Variants of a minibinder against a Weissella ArsR-type protein

The target was an HTH arsR-type domain-containing protein from Weissella.

Target sequence: MGDKMAQEQALLQAVAGFYKVLGNESRLAILHYMVMHPGPVYVSELVAQTGIAQPTVSKHLAILYQNHVVTRETSGNRVYYEIYDQHLKQTLEATFTHLEHMDISN

Starting binder sequence: MTLEEFFREVFNGLAEEGAPLEAYKVAFEDGRYWHSLDLQQQGMSKEEADRVAYEAARRGYEAALRDNS

Predicted complex (target, then binder):
Amino acid sequence: MGDKMAQEQALLQAVAGFYKVLGNESRLAILHYMVMHPGPVYVSELVAQTGIAQPTVSKHLAILYQNHVVTRETSGNRVYYEIYDQHLKQTLEATFTHLEHMDISN
Amino acid sequence: MTLEEFFREVFNGLAEEGAPLEAYKVAFEDGRYWHSLDLQQQGMSKEEADRVAYEAARRGYEAALRDNS
Repeated sequence: MGDKMAQEQALLQAVAGFYKVLGNESRLAILHYMVMHPGPVYVSELVAQTGIAQPTVSKHLAILYQNHVVTRETSGNRVYYEIYDQHLKQTLEATFTHLEHMDISN
Repeated sequence: MTLEEFFREVFNGLAEEGAPLEAYKVAFEDGRYWHSLDLQQQGMSKEEADRVAYEAARRGYEAALRDNS
């Protein structure tokens, strides 16, 4: 009984922390691009496509990687990033799609 | 922007967000790797590019520590 409540509390804290990481507009701009462009992406591509300055993109990627939101790989002579797994990608897609159908400009 | 200024700005951003040390390590390694490759594309040897990028990252980190002391 106490173990089950303690496990649920820990899960809720982890989920809350996870959403707190996602609750940053610049980080969401990066994730939105990655969701809409399947496959690995690299920093220069994110800078060019989001308009966010490179040090800021690098900062956000470090935070996203540390929190298991993205994975990091080296391939040939480049460093690439991807959304951590398919479940997270689907969750982000659903979130963006849901809000896209709403009039949020008021 | 110099390489040192790039790293200083990244690390100050991490400090502003209260990021843990692990995020600094990731930013340090990614920035070193990316800038070393960029320097090599400009004609610098791999050994020298790695050294220059590493020194810039260290100096940027030390500068960020001073900014936040």

All structures and binding effects described here were predicted by computation, and none was measured in an experiment.

The first mutant changed glutamate 22 to lysine in the binder's second helix, where the glutamate only grazed the target's Gln66. Predicted affinity held about level, and the starting design remained the template. The lysine lay against Gln66, and binder Glu29 gained a salt bridge to target Arg72, but neither contact brought a clear benefit.

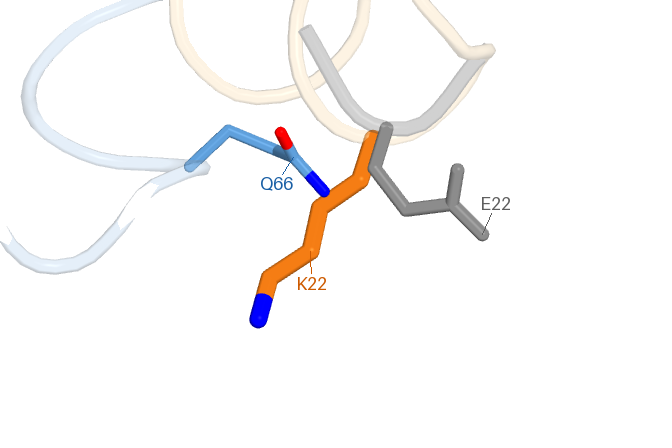
Glutamate 22 to lysine beside target Gln66, with the old side chain in gray, the new one in orange and the target in blue. In every panel, a dashed line is a polar contact in that particular model; the text goes by what most predictions agree on, which may be fewer bonds.

The next mutant paired alanine 23 to threonine with leucine 37 to proline, both in the second helix. The alanine had scarcely reached target Ala62 and Gln66, and the leucine had rested on target Asn77. The pair ranked better and became the template. Thr23 fitted against target Ala62, Ile63 and Gln66, while Pro37 met target Arg78 as well as Asn77. Binder Trp34 gained contact with target Ser58 and a hydrogen bond to target Tyr81, and the salt bridge from binder Glu29 appeared again. Threonine may have filled space that alanine left empty, although neither mutation was tested alone.

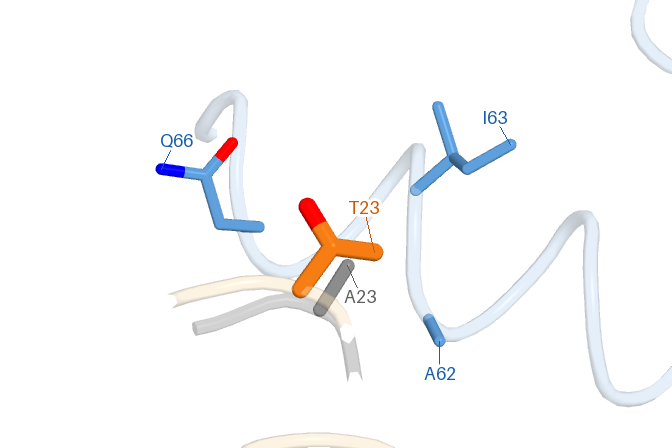
Alanine 23 to threonine, with target Ala62, Ile63 and Gln66.

In the first helix, glycine 13 to aspartate put an acid where the binder had only brushed target Lys59. Predicted binding was far weaker, and the mutation was dropped. The mutant could not be placed on the target with confidence. An acid near a lysine might look attractive, but the position probably had little room for a side chain.

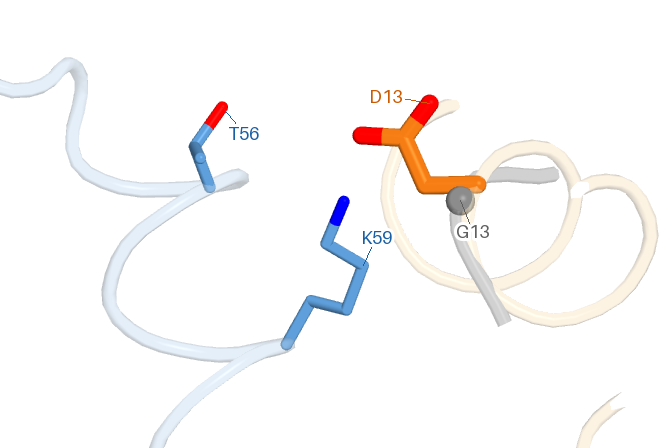
Glycine 13 to aspartate, near target Thr56 and Lys59.

Glutamate 9 to aspartate shortened a first-helix side chain that lay on target Pro55. The ranking hardly moved, so the template was kept. Aspartate still reached Pro55, suggesting that this contact did not need the extra methylene group.

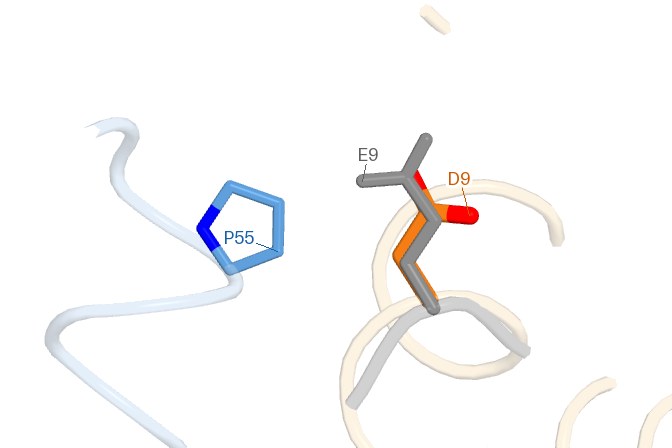
Glutamate 9 to aspartate, beside target Pro55.

Glutamate 17 to glutamine neutralized a first-helix residue that formed salt bridges with target Arg27 and Lys59 and leaned on target Ile63. Predicted affinity fell, and the glutamate stayed. Glutamine kept the Ile63 contact and made a hydrogen bond to Arg27, but both salt bridges were gone. Since the two side chains are nearly the same size, the lost charge was the likely cause.

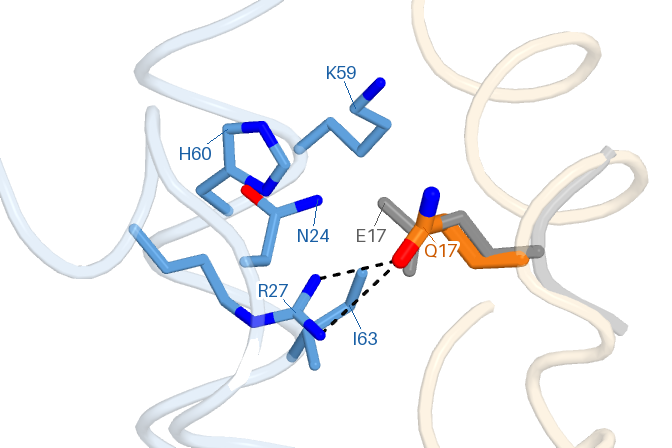
Glutamate 17 to glutamine, among target Arg27, Lys59 and Ile63.

Proline 37 to histidine altered the binder residue lying against target Asn77 and Arg78. This mutation was expected to enhance affinity and was carried into the template. Histidine kept both neighbors, and binder Trp34 settled against target Val79 and Tyr81, although binder Val10 lost touch with target Lys59. Proline cannot donate a backbone hydrogen bond, so replacing it may have made the helix more regular and seated the nearby tryptophan more closely.

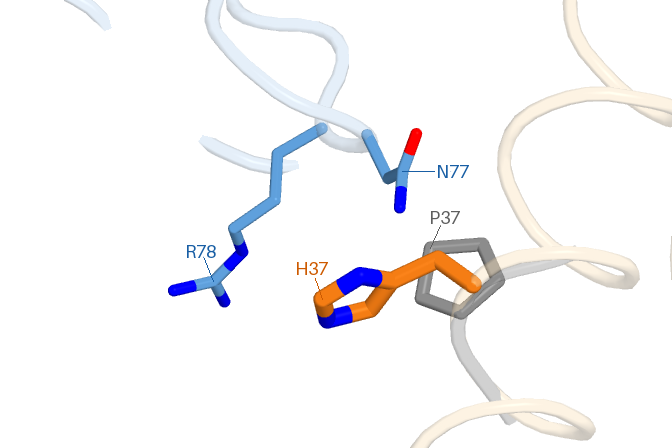
Proline 37 to histidine, with target Asn77 and Arg78.

A double mutant combined leucine 14 to serine in the first helix with aspartate 30 to glutamine in the second. The leucine had covered target Lys59 and Ile63, while the aspartate had lain against target Arg72 in a salt bridge and made a hydrogen bond to target Tyr81. The mutant ranked far worse and was set aside. No reliable bound arrangement emerged. Losing a hydrophobic contact, an ion pair or both could have been responsible, and the effects could not be separated.

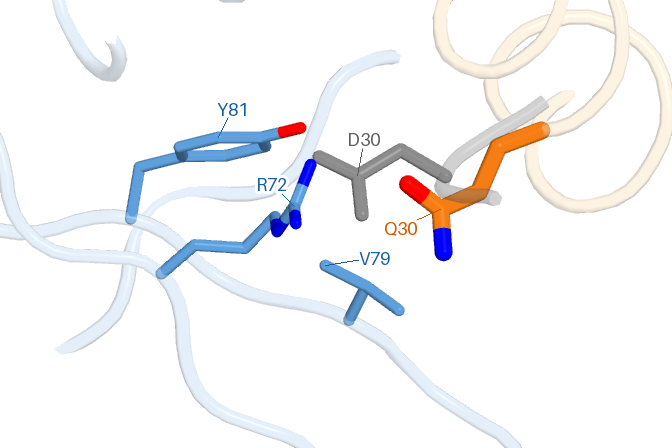
Aspartate 30 to glutamine, with target Arg72, Val79 and Tyr81.

Phenylalanine 6 to tyrosine added a hydroxyl to a first-helix ring that rested on target Gln54 and Pro55. The change was predicted to diminish binding and was not retained. Tyrosine preserved those contacts and made a hydrogen bond to target Ser58. However, binder Trp34 lost contact with Ser58 and target Val79, and binder Met1 left Pro55. Accommodating the hydroxyl seemed to cost more in surrounding packing than the hydrogen bond returned.

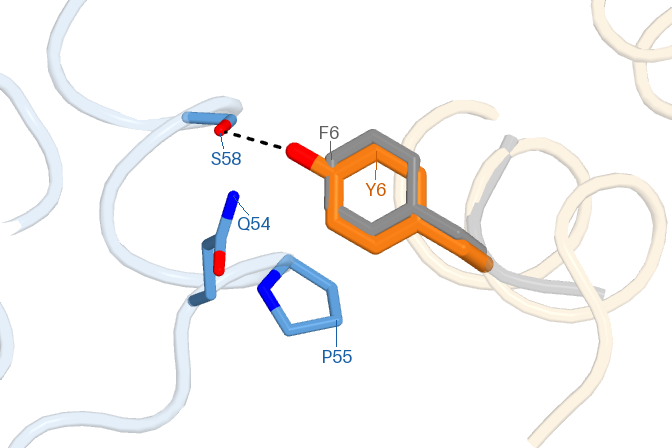
Phenylalanine 6 to tyrosine, near target Gln54, Pro55 and Ser58.

In the second helix, tyrosine 33 to isoleucine replaced a ring that touched the target's strand residues Thr74 and Val79. Predicted affinity rose, and Ile33 joined the template. The isoleucine gave up Thr74 but met target Asn77, Arg78 and Val79, and binder Asp30 also reached Val79. A compact, branched hydrophobic group probably let the helix fit more snugly against this surface.

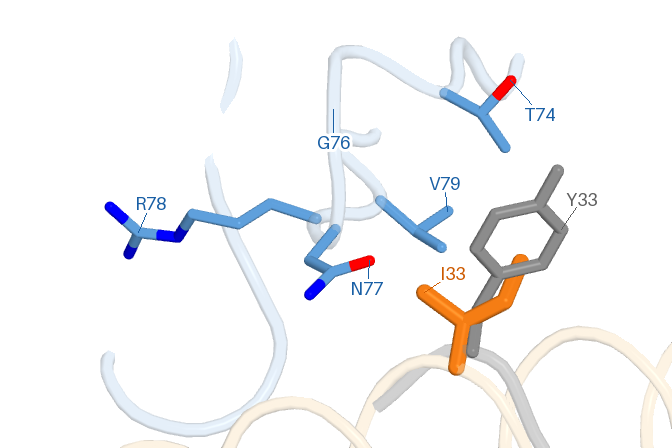
Tyrosine 33 to isoleucine, with target Thr74, Asn77, Arg78 and Val79.

Glycine 13 to isoleucine introduced a hydrophobic group at the binder's glancing contact with target Lys59. This mutant ranked far worse than the template and was discarded. Like the aspartate variant, it gave no trustworthy model of the complex. The same result from a charged and a nonpolar residue pointed to bulk as the problem.

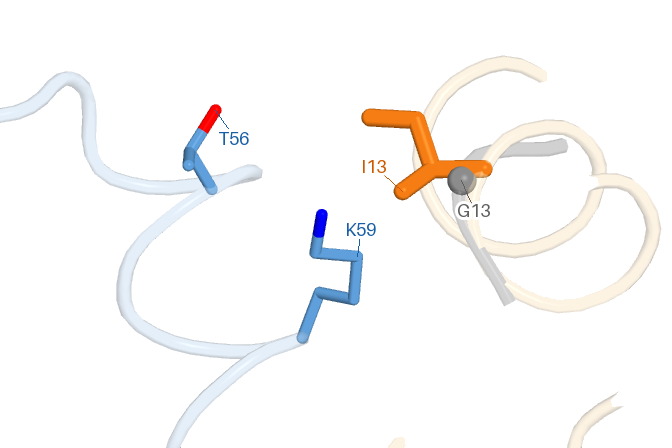
Glycine 13 to isoleucine, near target Thr56 and Lys59.

Glutamate 22 to proline was tried together with aspartate 30 to methionine. The glutamate had only skimmed target Gln66, whereas the aspartate had paired with target Arg72, touched target Val79 and shared a hydrogen bond with target Tyr81. Predicted affinity fell steeply, and neither mutation was kept. The binder's placement became uncertain. Methionine could not reproduce the aspartate's polar interactions, and proline may have disturbed the second helix. Both double mutants lacking Asp30 had fared badly, which implicated that residue without isolating it.

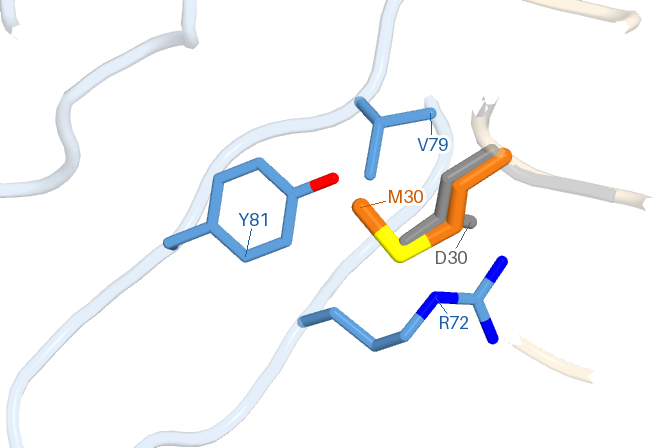
Aspartate 30 to methionine, laid onto the earlier design's pose, with target Arg72, Val79 and Tyr81.

Histidine 37 to aspartate brought a negative charge to the binder position touching target Asn77 and Arg78. Predicted binding was about as strong as before, and histidine remained. Aspartate stayed against Asn77 and formed a salt bridge with Arg78. The cost of stripping water from the charges may have offset that gain. The tie also fitted the idea that histidine had helped mainly by replacing proline.

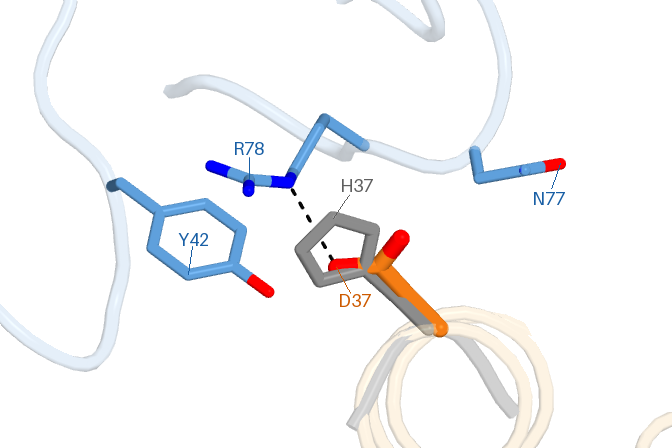
Histidine 37 to aspartate, with target Tyr42, Asn77 and Arg78.

Another mutant joined glycine 13 to tryptophan with tryptophan 34 to methionine. The glycine had been in faint contact with target Lys59. The original tryptophan had spanned target Val43, Ser58, Val79 and Tyr81, with a hydrogen bond to the tyrosine. The combination was expected to reduce affinity greatly and was rejected. It yielded no dependable binding geometry. Given the earlier mutants at position 13, the large ring there could have been enough, leaving the methionine's effect unknown.

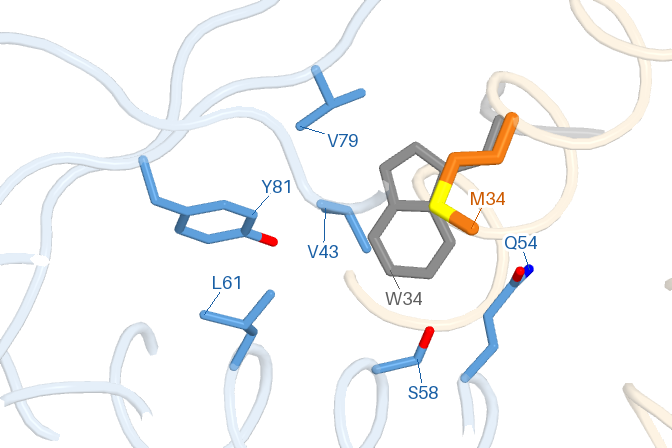
Tryptophan 34 to methionine, among target Val43, Ser58, Val79 and Tyr81.

Glutamine 40 to arginine changed a second-helix residue that only just reached target Asn77. The mutant ranked about the same, leaving the template in place. Arginine made equally little contact, so the position was probably too peripheral to matter much.

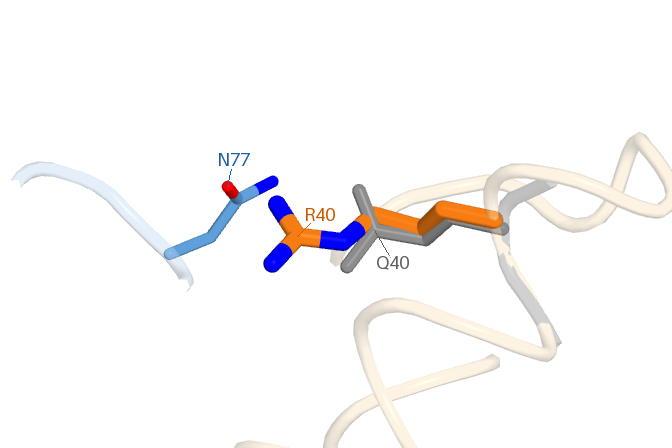
Glutamine 40 to arginine, beside target Asn77.

Tryptophan 34 to leucine removed the binder's broad ring from target Val43, Ser58, Val79 and Tyr81, along with its hydrogen bond. Predicted affinity was essentially unchanged, and the template kept tryptophan. Leucine merely brushed target Gln54 and Ser58. Elsewhere, binder Phe6 reached Ser58 and binder Val10 regained target Lys59, while packing was lost between binder Glu17 and Lys59 and between binder Ile33 and target Asn77. These shifts did not fully explain why losing the ring cost so little.

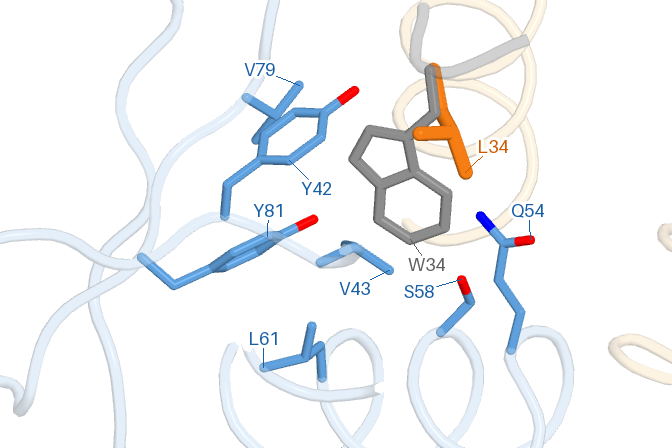
Tryptophan 34 to leucine, with target Val43, Gln54, Ser58, Val79 and Tyr81.

Glutamate 9 to glutamine took the charge off a binder residue resting on target Pro55. No appreciable change in binding was predicted, and the mutation was not adopted. Glutamine made the same contact, as aspartate had, so neither charge nor exact length appeared important here.

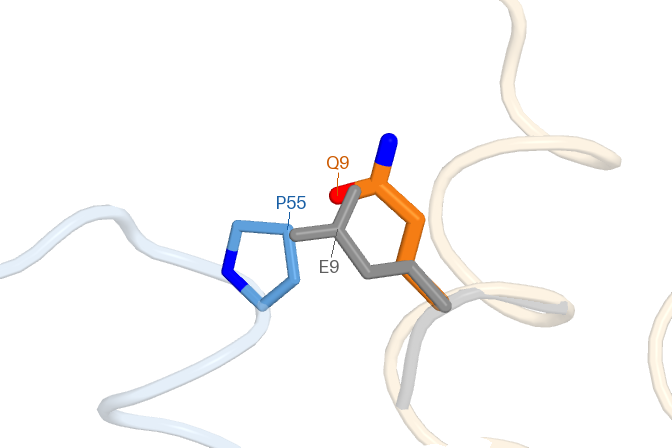
Glutamate 9 to glutamine, beside target Pro55.

Glutamate 17 to lysine reversed the charge of the binder residue that bridged target Arg27 and Lys59 and lay against Lys59 and target Ile63. Predicted binding was much weaker, so the template stood. The lysine still touched Ile63, but it lost both salt bridges and placed a positive charge near Arg27. Repulsion probably compounded the lost attraction, and a new contact between binder Trp34 and target Leu61 did not compensate.

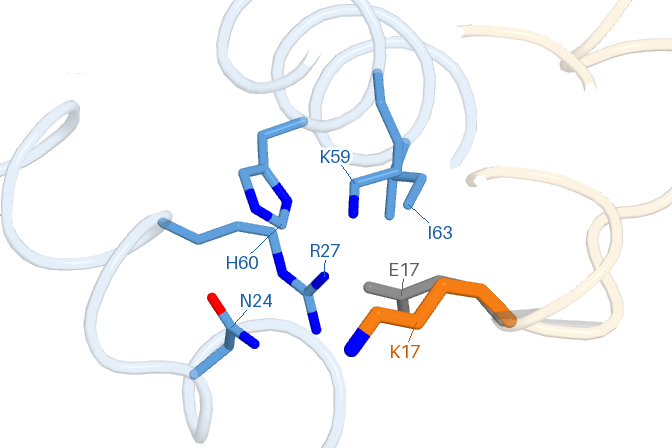
Glutamate 17 to lysine, among target Arg27, Lys59 and Ile63.

Glutamate 17 to glutamine was also tried on the template carrying Ile33 and His37, where the glutamate still paired with target Arg27 and Lys59. Again the mutant ranked worse and was not kept. Glutamine offered only a hydrogen bond to Arg27 and contact with target Ile63. The order at this position, acid above amide above base, was consistent with a preference set by charge.

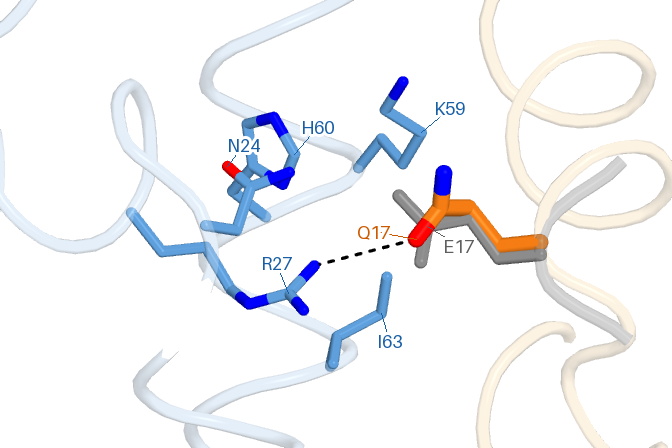
Glutamate 17 to glutamine, with target Asn24, Arg27, Lys59, His60 and Ile63.

The best design overall differed from the start by alanine 23 to threonine, tyrosine 33 to isoleucine and leucine 37 to histidine, the last by way of proline. It ranked far better than the starting binder, and its interface was predicted with confidence.

Final binder sequence: MTLEEFFREVFNGLAEEGAPLETYKVAFEDGRIWHSHDLQQQGMSKEEADRVAYEAARRGYEAALRDNS

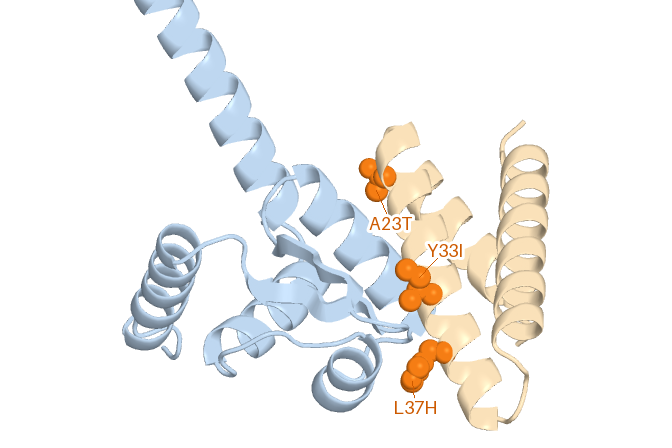
The whole final complex, with the target in pale blue, the binder in pale orange and the side chains that differ from the start as orange spheres.

On the binder's first helix, the predictions favored an acid at position 17 to meet target Arg27 and Lys59, and glycine at position 13. They preferred phenylalanine to tyrosine at position 6, against target Gln54 and Pro55. Binder Val10 and Leu14 supplied further hydrophobic contact, although the former was never varied and the latter was changed only in a double mutant.

On the second helix, the predictions favored a compact hydrophobic residue at position 33, against target Asn77, Arg78 and Val79, and histidine or aspartate over proline at position 37. Evidence from paired mutations alone supported threonine at position 23, facing target Ala62, Ile63 and Gln66, and aspartate at position 30, facing target Arg72 and Tyr81. Binder positions 9, 22, 34 and 40 tolerated the single mutations tried, without gain. The changes to avoid were adding a side chain at position 13, neutralizing or reversing the charge at position 17, adding a hydroxyl to the ring at position 6 and, less certainly, giving up binder Leu14 or Asp30.